User: A tryptophan, flanked by other aromatic rings, marks a helical patch on bacterial dichloromethane dehalogenase. What does a minibinder need to fit there?

Target: MRILYHIPLSPACRKIRLILAEKRLPFELMTEKVWEKREEFLKFNPVGTVPVLVEENGLAIPESYAISEYLEEAYPDTSLLGRTLGERVEVRRLVSWMEGVFSQEVTDKLLGEKYMKRFLRKGNPDGTAIRQGYTALYFYLEYLGWLAEMRIWLAGSFFSQADLTAAAYLSSLDFIGDIDWSRIPAVKEWYARVKCRPCFRSLLQDRISGITPPIHYADLDF

Starting binder: MSDHEEWLRRILRKILRKYDADRRAGRDEREVDAEYRKQLRKAAKARNISYAEVERRVREVQQ

Modelled complex:
Amino acid sequence: MRILYHIPLSPACRKIRLILAEKRLPFELMTEKVWEKREEFLKFNPVGTVPVLVEENGLAIPESYAISEYLEEAYPDTSLLGRTLGERVEVRRLVSWMEGVFSQEVTDKLLGEKYMKRFLRKGNPDGTAIRQGYTALYFYLEYLGWLAEMRIWLAGSFFSQADLTAAAYLSSLDFIGDIDWSRIPAVKEWYARVKCRPCFRSLLQDRISGITPPIHYADLDF
Amino acid sequence: MSDHEEWLRRILRKILRKYDADRRAGRDEREVDAEYRKQLRKAAKARNISYAEVERRVREVQQ
Repeated sequence: MRILYHIPLSPACRKIRLILAEKRLPFELMTEKVWEKREEFLKFNPVGTVPVLVEENGLAIPESYAISEYLEEAYPDTSLLGRTLGERVEVRRLVSWMEGVFSQEVTDKLLGEKYMKRFLRKGNPDGTAIRQGYTALYFYLEYLGWLAEMRIWLAGSFFSQADLTAAAYLSSLDFIGDIDWSRIPAVKEWYARVKCRPCFRSLLQDRISGITPPIHYADLDF
Repeated sequence: MSDHEEWLRRILRKILRKYDADRRAGRDEREVDAEYRKQLRKAAKARNISYAEVERRVREVQQ
């Protein structure tokens, strides 16, 4: 059985969980406390980060982008990249943009300050960073909402890794109560469509000690 | 026109209208300029283009 080493609220890990489930690839989850720097885990990834996918044959694949590219090449029958060259470019652009710009300006400032900082023992949350994170969140959600309205799915008329990646990132923020969905109805409508997919169920069932998600988090009619 | 070009024109007009309104309201010029530049940087990042290109596009929108 393939194993995904992960942290439940890591958006990069949630992206891979959604891709594996959407492709209907069986896997087991192993929660990895990366701050413990376990010797056995570092054998798979000396950098010590999650996600890491370990296949049955022992192949260890670190880095979310490397994992998602591997899954497309190894399991092409259920491709999530789109059909044409232009479609595949746009999917990859949006995935890269979520994992770069959105992650740095929103996720790191909200999820990072409010949740991860305590586990890494890096002091108290920075109020200025959190305010910057909320400002960037709603600016970038307006952009995602525009794409969803104009295109049906974020990268075009087809469901793709772009939708799964963006939904993974938003799901972590929603778990910690950071999204006011009433402010961004276009994104809410699009997110509800992704949330209703069978691949999303496992994320909605996550339980994390010390955090109670908002009631709407697991509600498909939110 | 592509979805990206249409979005960029729309968001730049929105940013300019707010900028002009804030200046007409007599707000502190340094704060208004800083907010304006922050919004342009976000638009540039959403489009994966340079800040300089966004500034060039602002001039097109102002015509």

Model: Every structure and binding effect here is computed rather than measured. The binder's first helix lies against that tryptophan, target Trp146, and its second crosses target Phe139 and Tyr140. The binder has 63 residues, so all higher numbers belong to the target. Each candidate is compared with the template, the best design so far.

User: What does Arg10Lys + Ala43Met do? Arg10, in the first helix, rests on target Trp146, and Ala43, in the second, grazes Phe139.

Model: The pair is expected to hurt. No reliable bound arrangement emerges, so the new contacts are unknown. Methionine might crowd Phe139, but neither edit is tested alone.

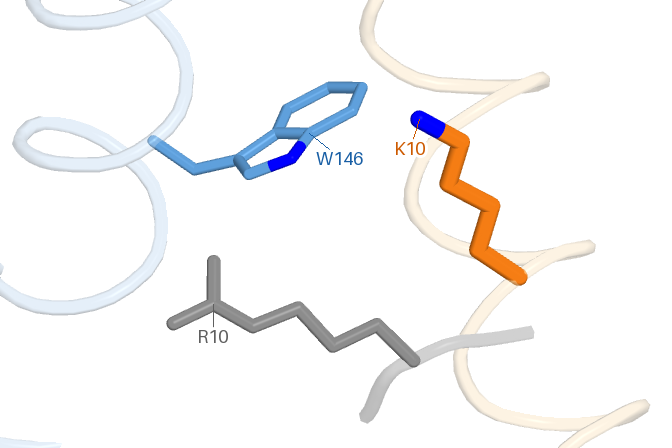
Arg10Lys beside target Trp146, with the old side chain gray, the new one orange and the target blue. Each close-up shows one of several predicted models, with close polar atoms joined by dashes; only those that persist from model to model count as bonds in the text.

User: And Lys42Leu? This second-helix lysine lies against target Ala136, Phe139 and Tyr140.

Model: It is predicted to bind far better and becomes the template. Leucine keeps those neighbours and adds a backbone hydrogen bond with Tyr140, while binder Trp7 and Ala43 settle onto Phe139. Some hydrogen bonds are lost at binder Ala46 and Asn48. This greasy patch probably prefers leucine because burying a charge is costly.

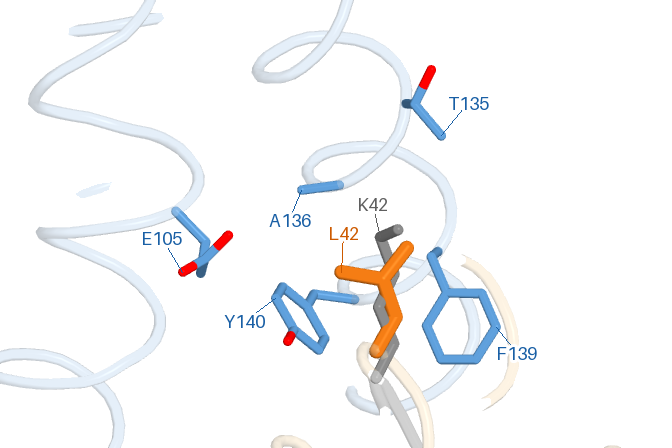
Lys42Leu among target Ala136, Phe139 and Tyr140.

User: What about Lys45Arg + Ala46Thr, further along that helix? Lys45 contacts target Trp97 and Val101 and pairs with Glu105. Ala46 touches Tyr140 and Tyr143.

Model: The predicted effect is strongly positive, and both edits carry forward. Arginine retains lysine's contacts and adds a hydrogen bond to Gln104. Threonine sits on Tyr143 and makes a backbone hydrogen bond with Trp97. The added bonds plausibly help, though the credit cannot be divided.

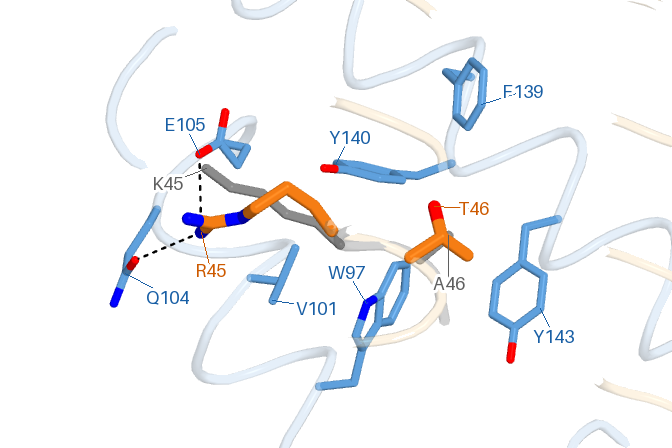
Lys45Arg + Ala46Thr with target Trp97, Gln104, Glu105 and Tyr143.

User: How does Asp3Glu + His4Gln fare? Early in the first helix, Asp3 forms a salt bridge with target Arg151, while His4 brushes Glu90, Arg93, Tyr143 and Arg151.

Model: It scores about level with the template, which stays. Glu3 keeps the bridge and leans on Trp146, and Gln4 hydrogen-bonds to Tyr143. These additions may only repay the cost of ordering flexible side chains.

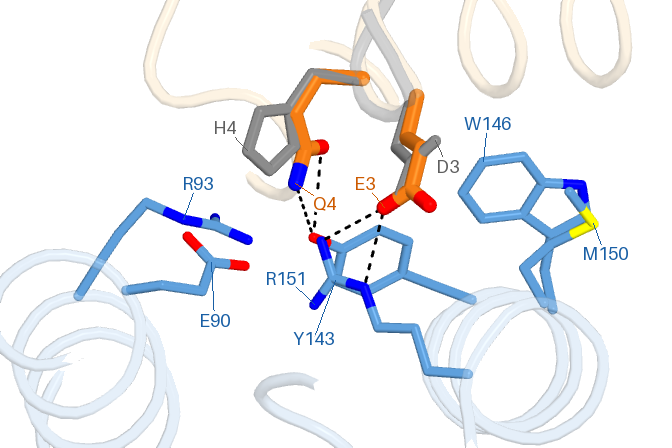
Asp3Glu + His4Gln near target Tyr143, Trp146 and Arg151.

User: What happens with Arg45Met, at the arginine that engages target Gln104 and Glu105?

Model: This candidate is a poorer predicted binder. Methionine preserves the Trp97 backbone bond and the packing against Val101 and Glu105, but loses the Gln104 hydrogen bond and the salt bridge. Arginine's charged tip therefore seems to matter.

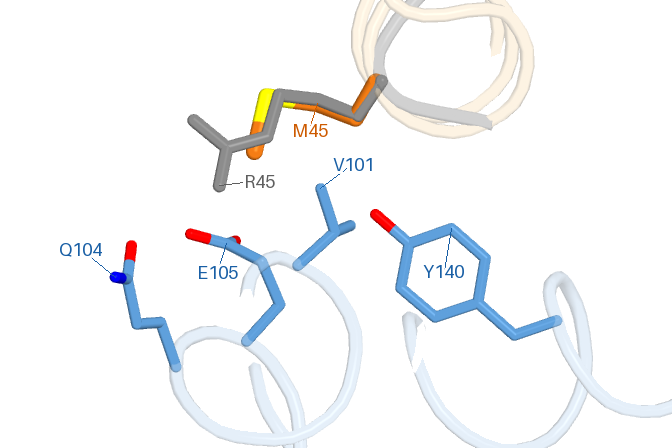
Arg45Met facing target Val101, Gln104 and Glu105.

User: And Lys38Glu? This second-helix lysine only skims target Thr135.

Model: The edit is expected to help and joins the template. Binder Leu42 now reaches Thr135, but Glu38 sits near the similarly charged Glu105, and binder Arg41 near Lys109. The contacts do not clearly explain the gain.

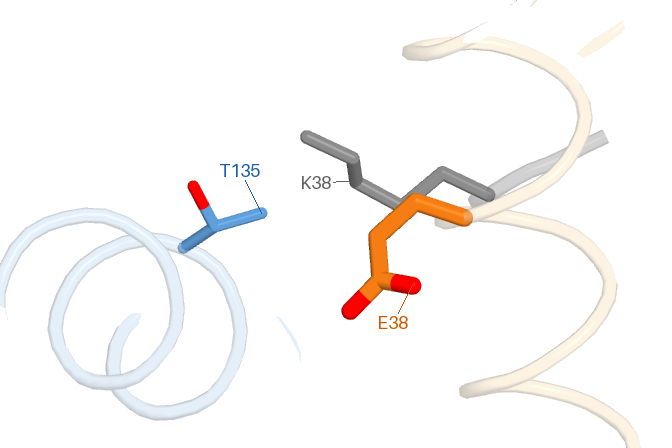
Lys38Glu beside target Thr135.

User: What of Ile15Val, where the first helix rests on target Phe139?

Model: Predicted binding is about unchanged, and Ile15 stays. Valine hardly reaches Phe139, and binder Trp7 loses that ring, while Thr46 gains Tyr140. The shifts may offset each other.

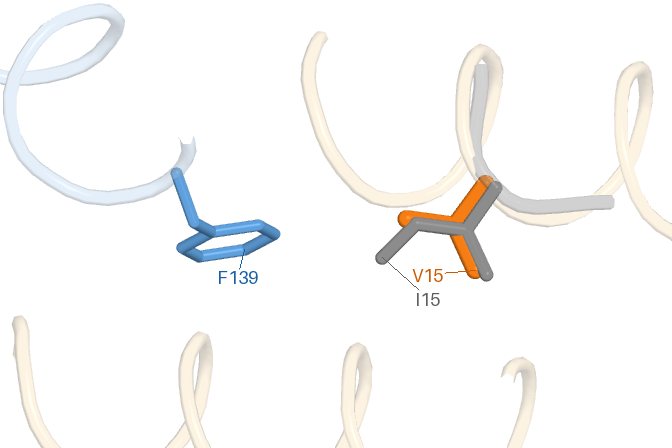
Ile15Val next to target Phe139.

User: How about Trp7Leu + Arg10Gly? In the first helix, Trp7 spans target Phe139, Tyr143 and Trp146, and Arg10 also lies on Trp146.

Model: The candidate scores below the template. Leucine keeps Tyr143 and Trp146 but trades Phe139 for Leu147, and glycine scarcely meets Trp146. Less aromatic surface, or glycine's tendency to loosen helices, could be responsible.

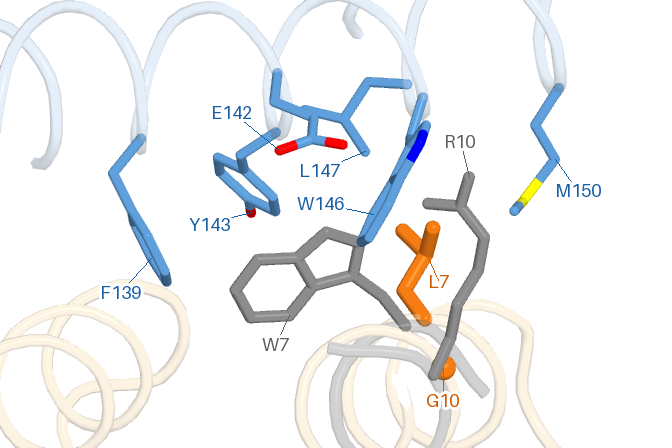
Trp7Leu + Arg10Gly with target Phe139, Tyr143, Trp146 and Leu147.

User: What does Arg10Leu do at that same contact with target Trp146?

Model: The predicted effect is neutral, so the template stands. Leucine touches the ring only lightly, suggesting that arginine's packing there is dispensable.

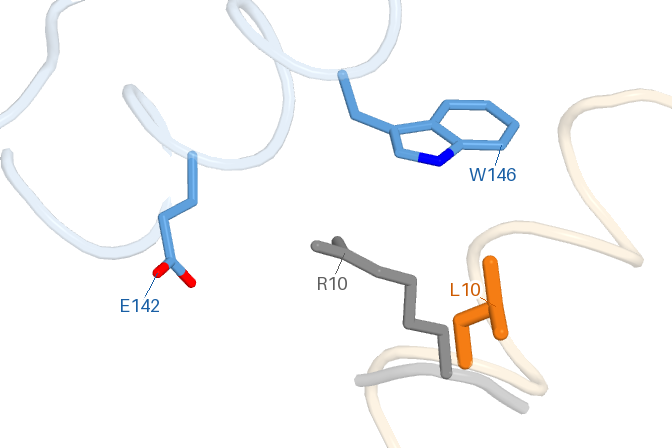
Arg10Leu near target Glu142 and Trp146.

User: And Arg41Glu + Arg45Glu + Thr46Ser? Both second-helix arginines form salt bridges with target Glu105, and Thr46 rests on Tyr143.

Model: It is predicted to bind far worse. Glu41 has no stable partner, Glu45 faces the negative Glu105, and Ser46 meets Phe139 instead of Tyr143. New salt bridges elsewhere do not compensate. Turning attraction into repulsion is the likely cause, although serine may contribute.

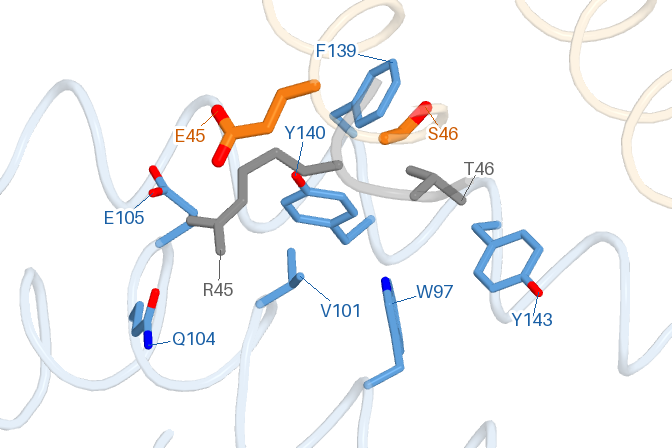
Arg45Glu + Thr46Ser with target Glu105, Phe139 and Tyr143.

User: What about Asp3Glu alone, at the salt bridge to target Arg151?

Model: It is an equally good predicted binder, and Asp3 stays. The bridge persists, so either acid apparently reaches.

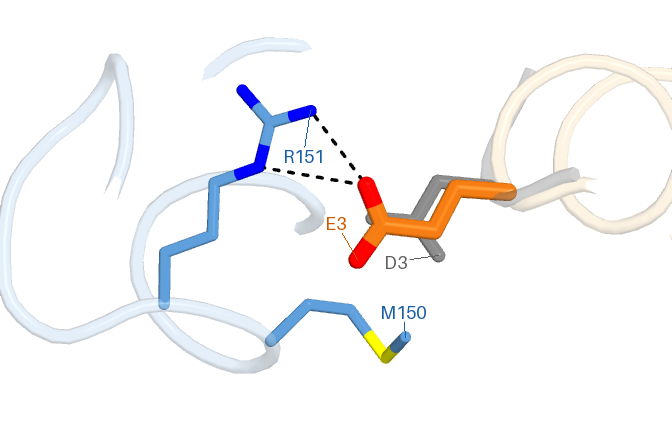
Asp3Glu beside target Met150 and Arg151.

User: How does Arg10Phe do, replacing the arginine on target Trp146?

Model: It scores about the same as the template and is not kept. Phenylalanine also lies on Trp146, so a ring alone seems to offer no advantage.

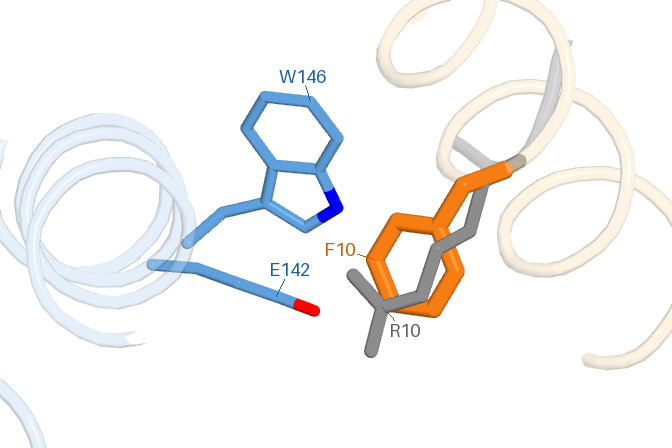
Arg10Phe with target Glu142 and Trp146.

User: What follows from Ile11Glu + Lys14Tyr + Gln39Arg? Ile11 and Gln39 touch target Phe139 from the two helices, and Lys14 pairs with Glu142.

Model: The predicted effect is strongly negative, and the binder docks differently. Glu11 bonds with Tyr143 and Arg151 but sits near Glu90. Tyr14 meets Trp146, Glu149 and Met150, while Arg39 pairs with Glu142. A charge at position 11 may be unwelcome against Phe139, but that edit is not isolated.

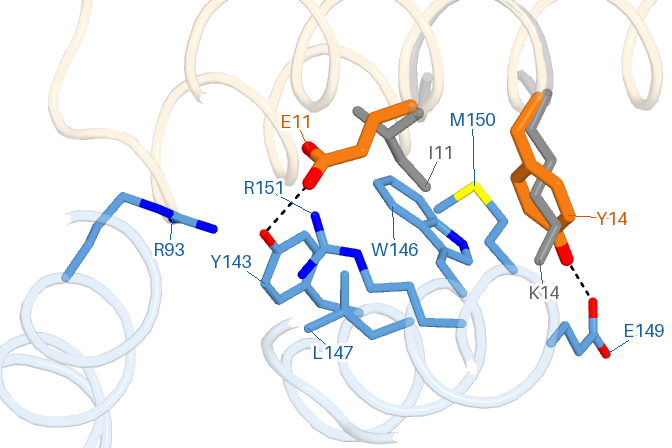
Ile11Glu + Lys14Tyr near target Tyr143, Trp146, Glu149 and Arg151, with the old binder laid onto the new pose.

User: And Glu6Arg + Arg10Tyr + Arg47Ile? Glu6 and Arg10 lie on target Trp146, while Arg47, in the second helix, has no lasting target contact.

Model: This is a better predicted binder, and all three edits enter the template. Arg6 stays on Trp146, and Ile47 still has no partner. Tyr10 packs against Trp146 and Glu142 and hydrogen-bonds to the latter. Since phenylalanine makes no difference there, the hydroxyl is a plausible contributor, but so are the other edits.

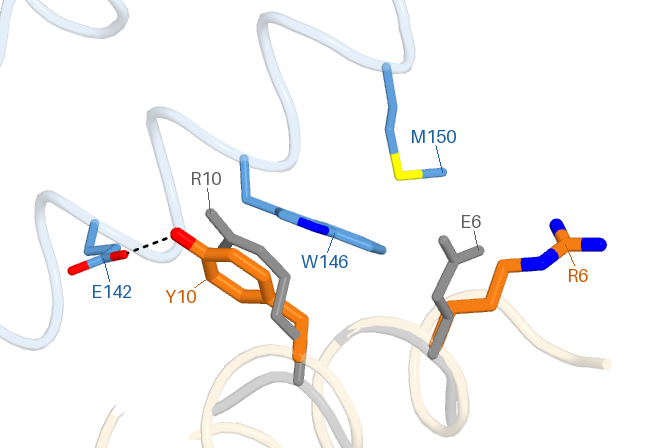
Glu6Arg + Arg10Tyr around target Glu142, Trp146 and Met150.

User: What does Arg6Tyr + Leu42Val do? Arg6 touches target Trp146, and Leu42 sits among Thr135, Ala136, Phe139 and Tyr140.

Model: It scores far below the template. Tyr6 keeps Trp146, but binder Tyr10 loses it, and valine no longer reaches Thr135 or Ala136. An underfilled patch at position 42 is a likely reason, possibly alongside the disturbance at Trp146.

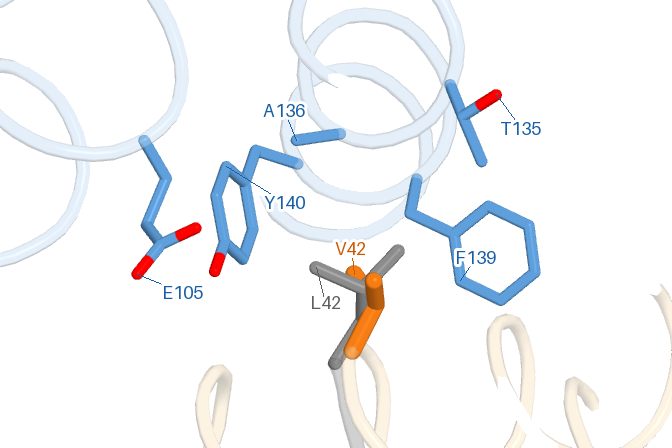
Leu42Val among target Thr135, Ala136, Phe139 and Tyr140.

User: How about Thr46Val? Threonine lies on target Tyr143 and has a backbone hydrogen bond with Trp97.

Model: It is expected neither to help nor to hurt, and Thr46 stays. Valine touches Tyr140 and Tyr143, and the backbone bond switches to Arg93. The two side chains have similar shapes, so the hydroxyl appears optional.

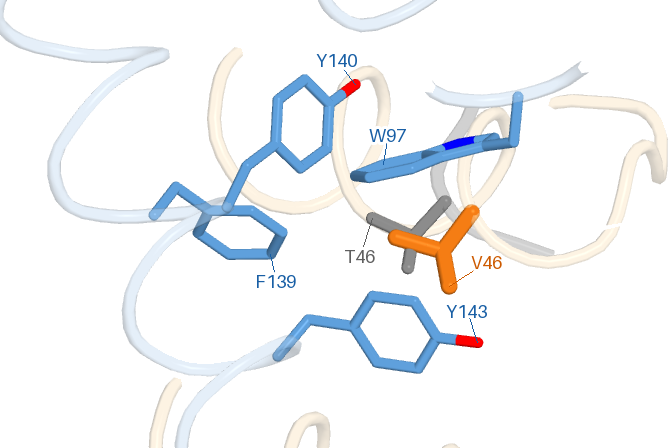
Thr46Val with target Trp97, Tyr140 and Tyr143.

User: And Trp7Phe, at the ring spanning target Phe139, Tyr143 and Trp146?

Model: It is predicted to bind about as well, and Trp7 stays. Phenylalanine gives up Phe139 but holds Tyr143 and Trp146, which seems sufficient.

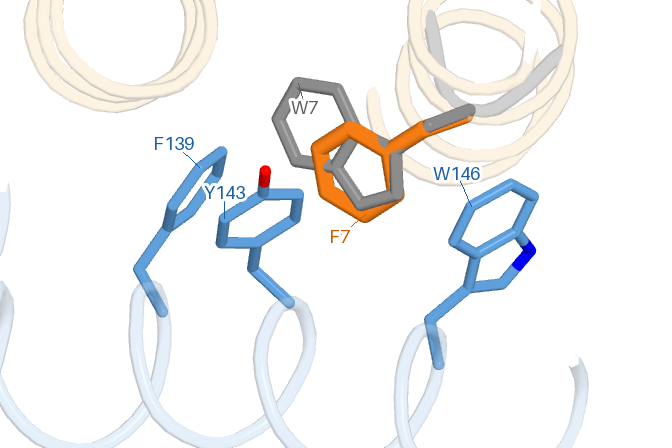
Trp7Phe against target Phe139, Tyr143 and Trp146.

User: Which design comes out best overall?

Model: The one carrying Glu6Arg + Arg10Tyr + Lys38Glu + Lys42Leu + Lys45Arg + Ala46Thr + Arg47Ile. It is predicted to bind far better than the start, with a confidently modelled interface.

Its sequence: MSDHERWLRYILRKILRKYDADRRAGRDEREVDAEYREQLRLAARTINISYAEVERRVREVQQ

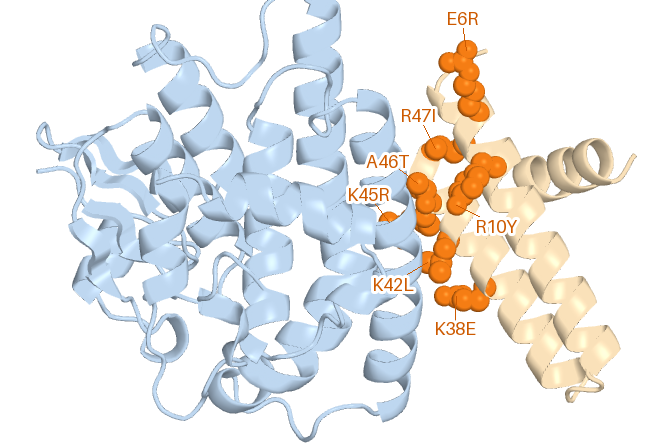
The whole final complex, with the target pale blue, the binder pale orange and side chains that differ from the start as orange spheres.

User: So what does this target want from a binder?

Model: The predictions favor nonpolar cover for the target's aromatic patch, with matched polar groups around it. The clearest preferences are on the binder's second helix: leucine at 42, against target Phe139 and Tyr140, and arginine at 45, reaching Gln104 and Glu105. Position 46 accepts threonine or valine, and glutamate is favored over lysine at 38 for unclear reasons.

On the first helix, the predictions accept tryptophan or phenylalanine at 7 and either acid at 3, opposite target Arg151. Position 10 tolerates several large side chains, with tyrosine favored in combination with Arg6 and Ile47. Ile11, Lys14 and Gln39 are worth keeping as a group against target Phe139 and Glu142.

The predictions argue against lysine at 42 and against removing the positive charge at 45. From combined edits only, they also caution against valine at 42 with tyrosine at 6, acids at 11, 41 and 45, methionine at 43, and leucine at 7 with glycine at 10.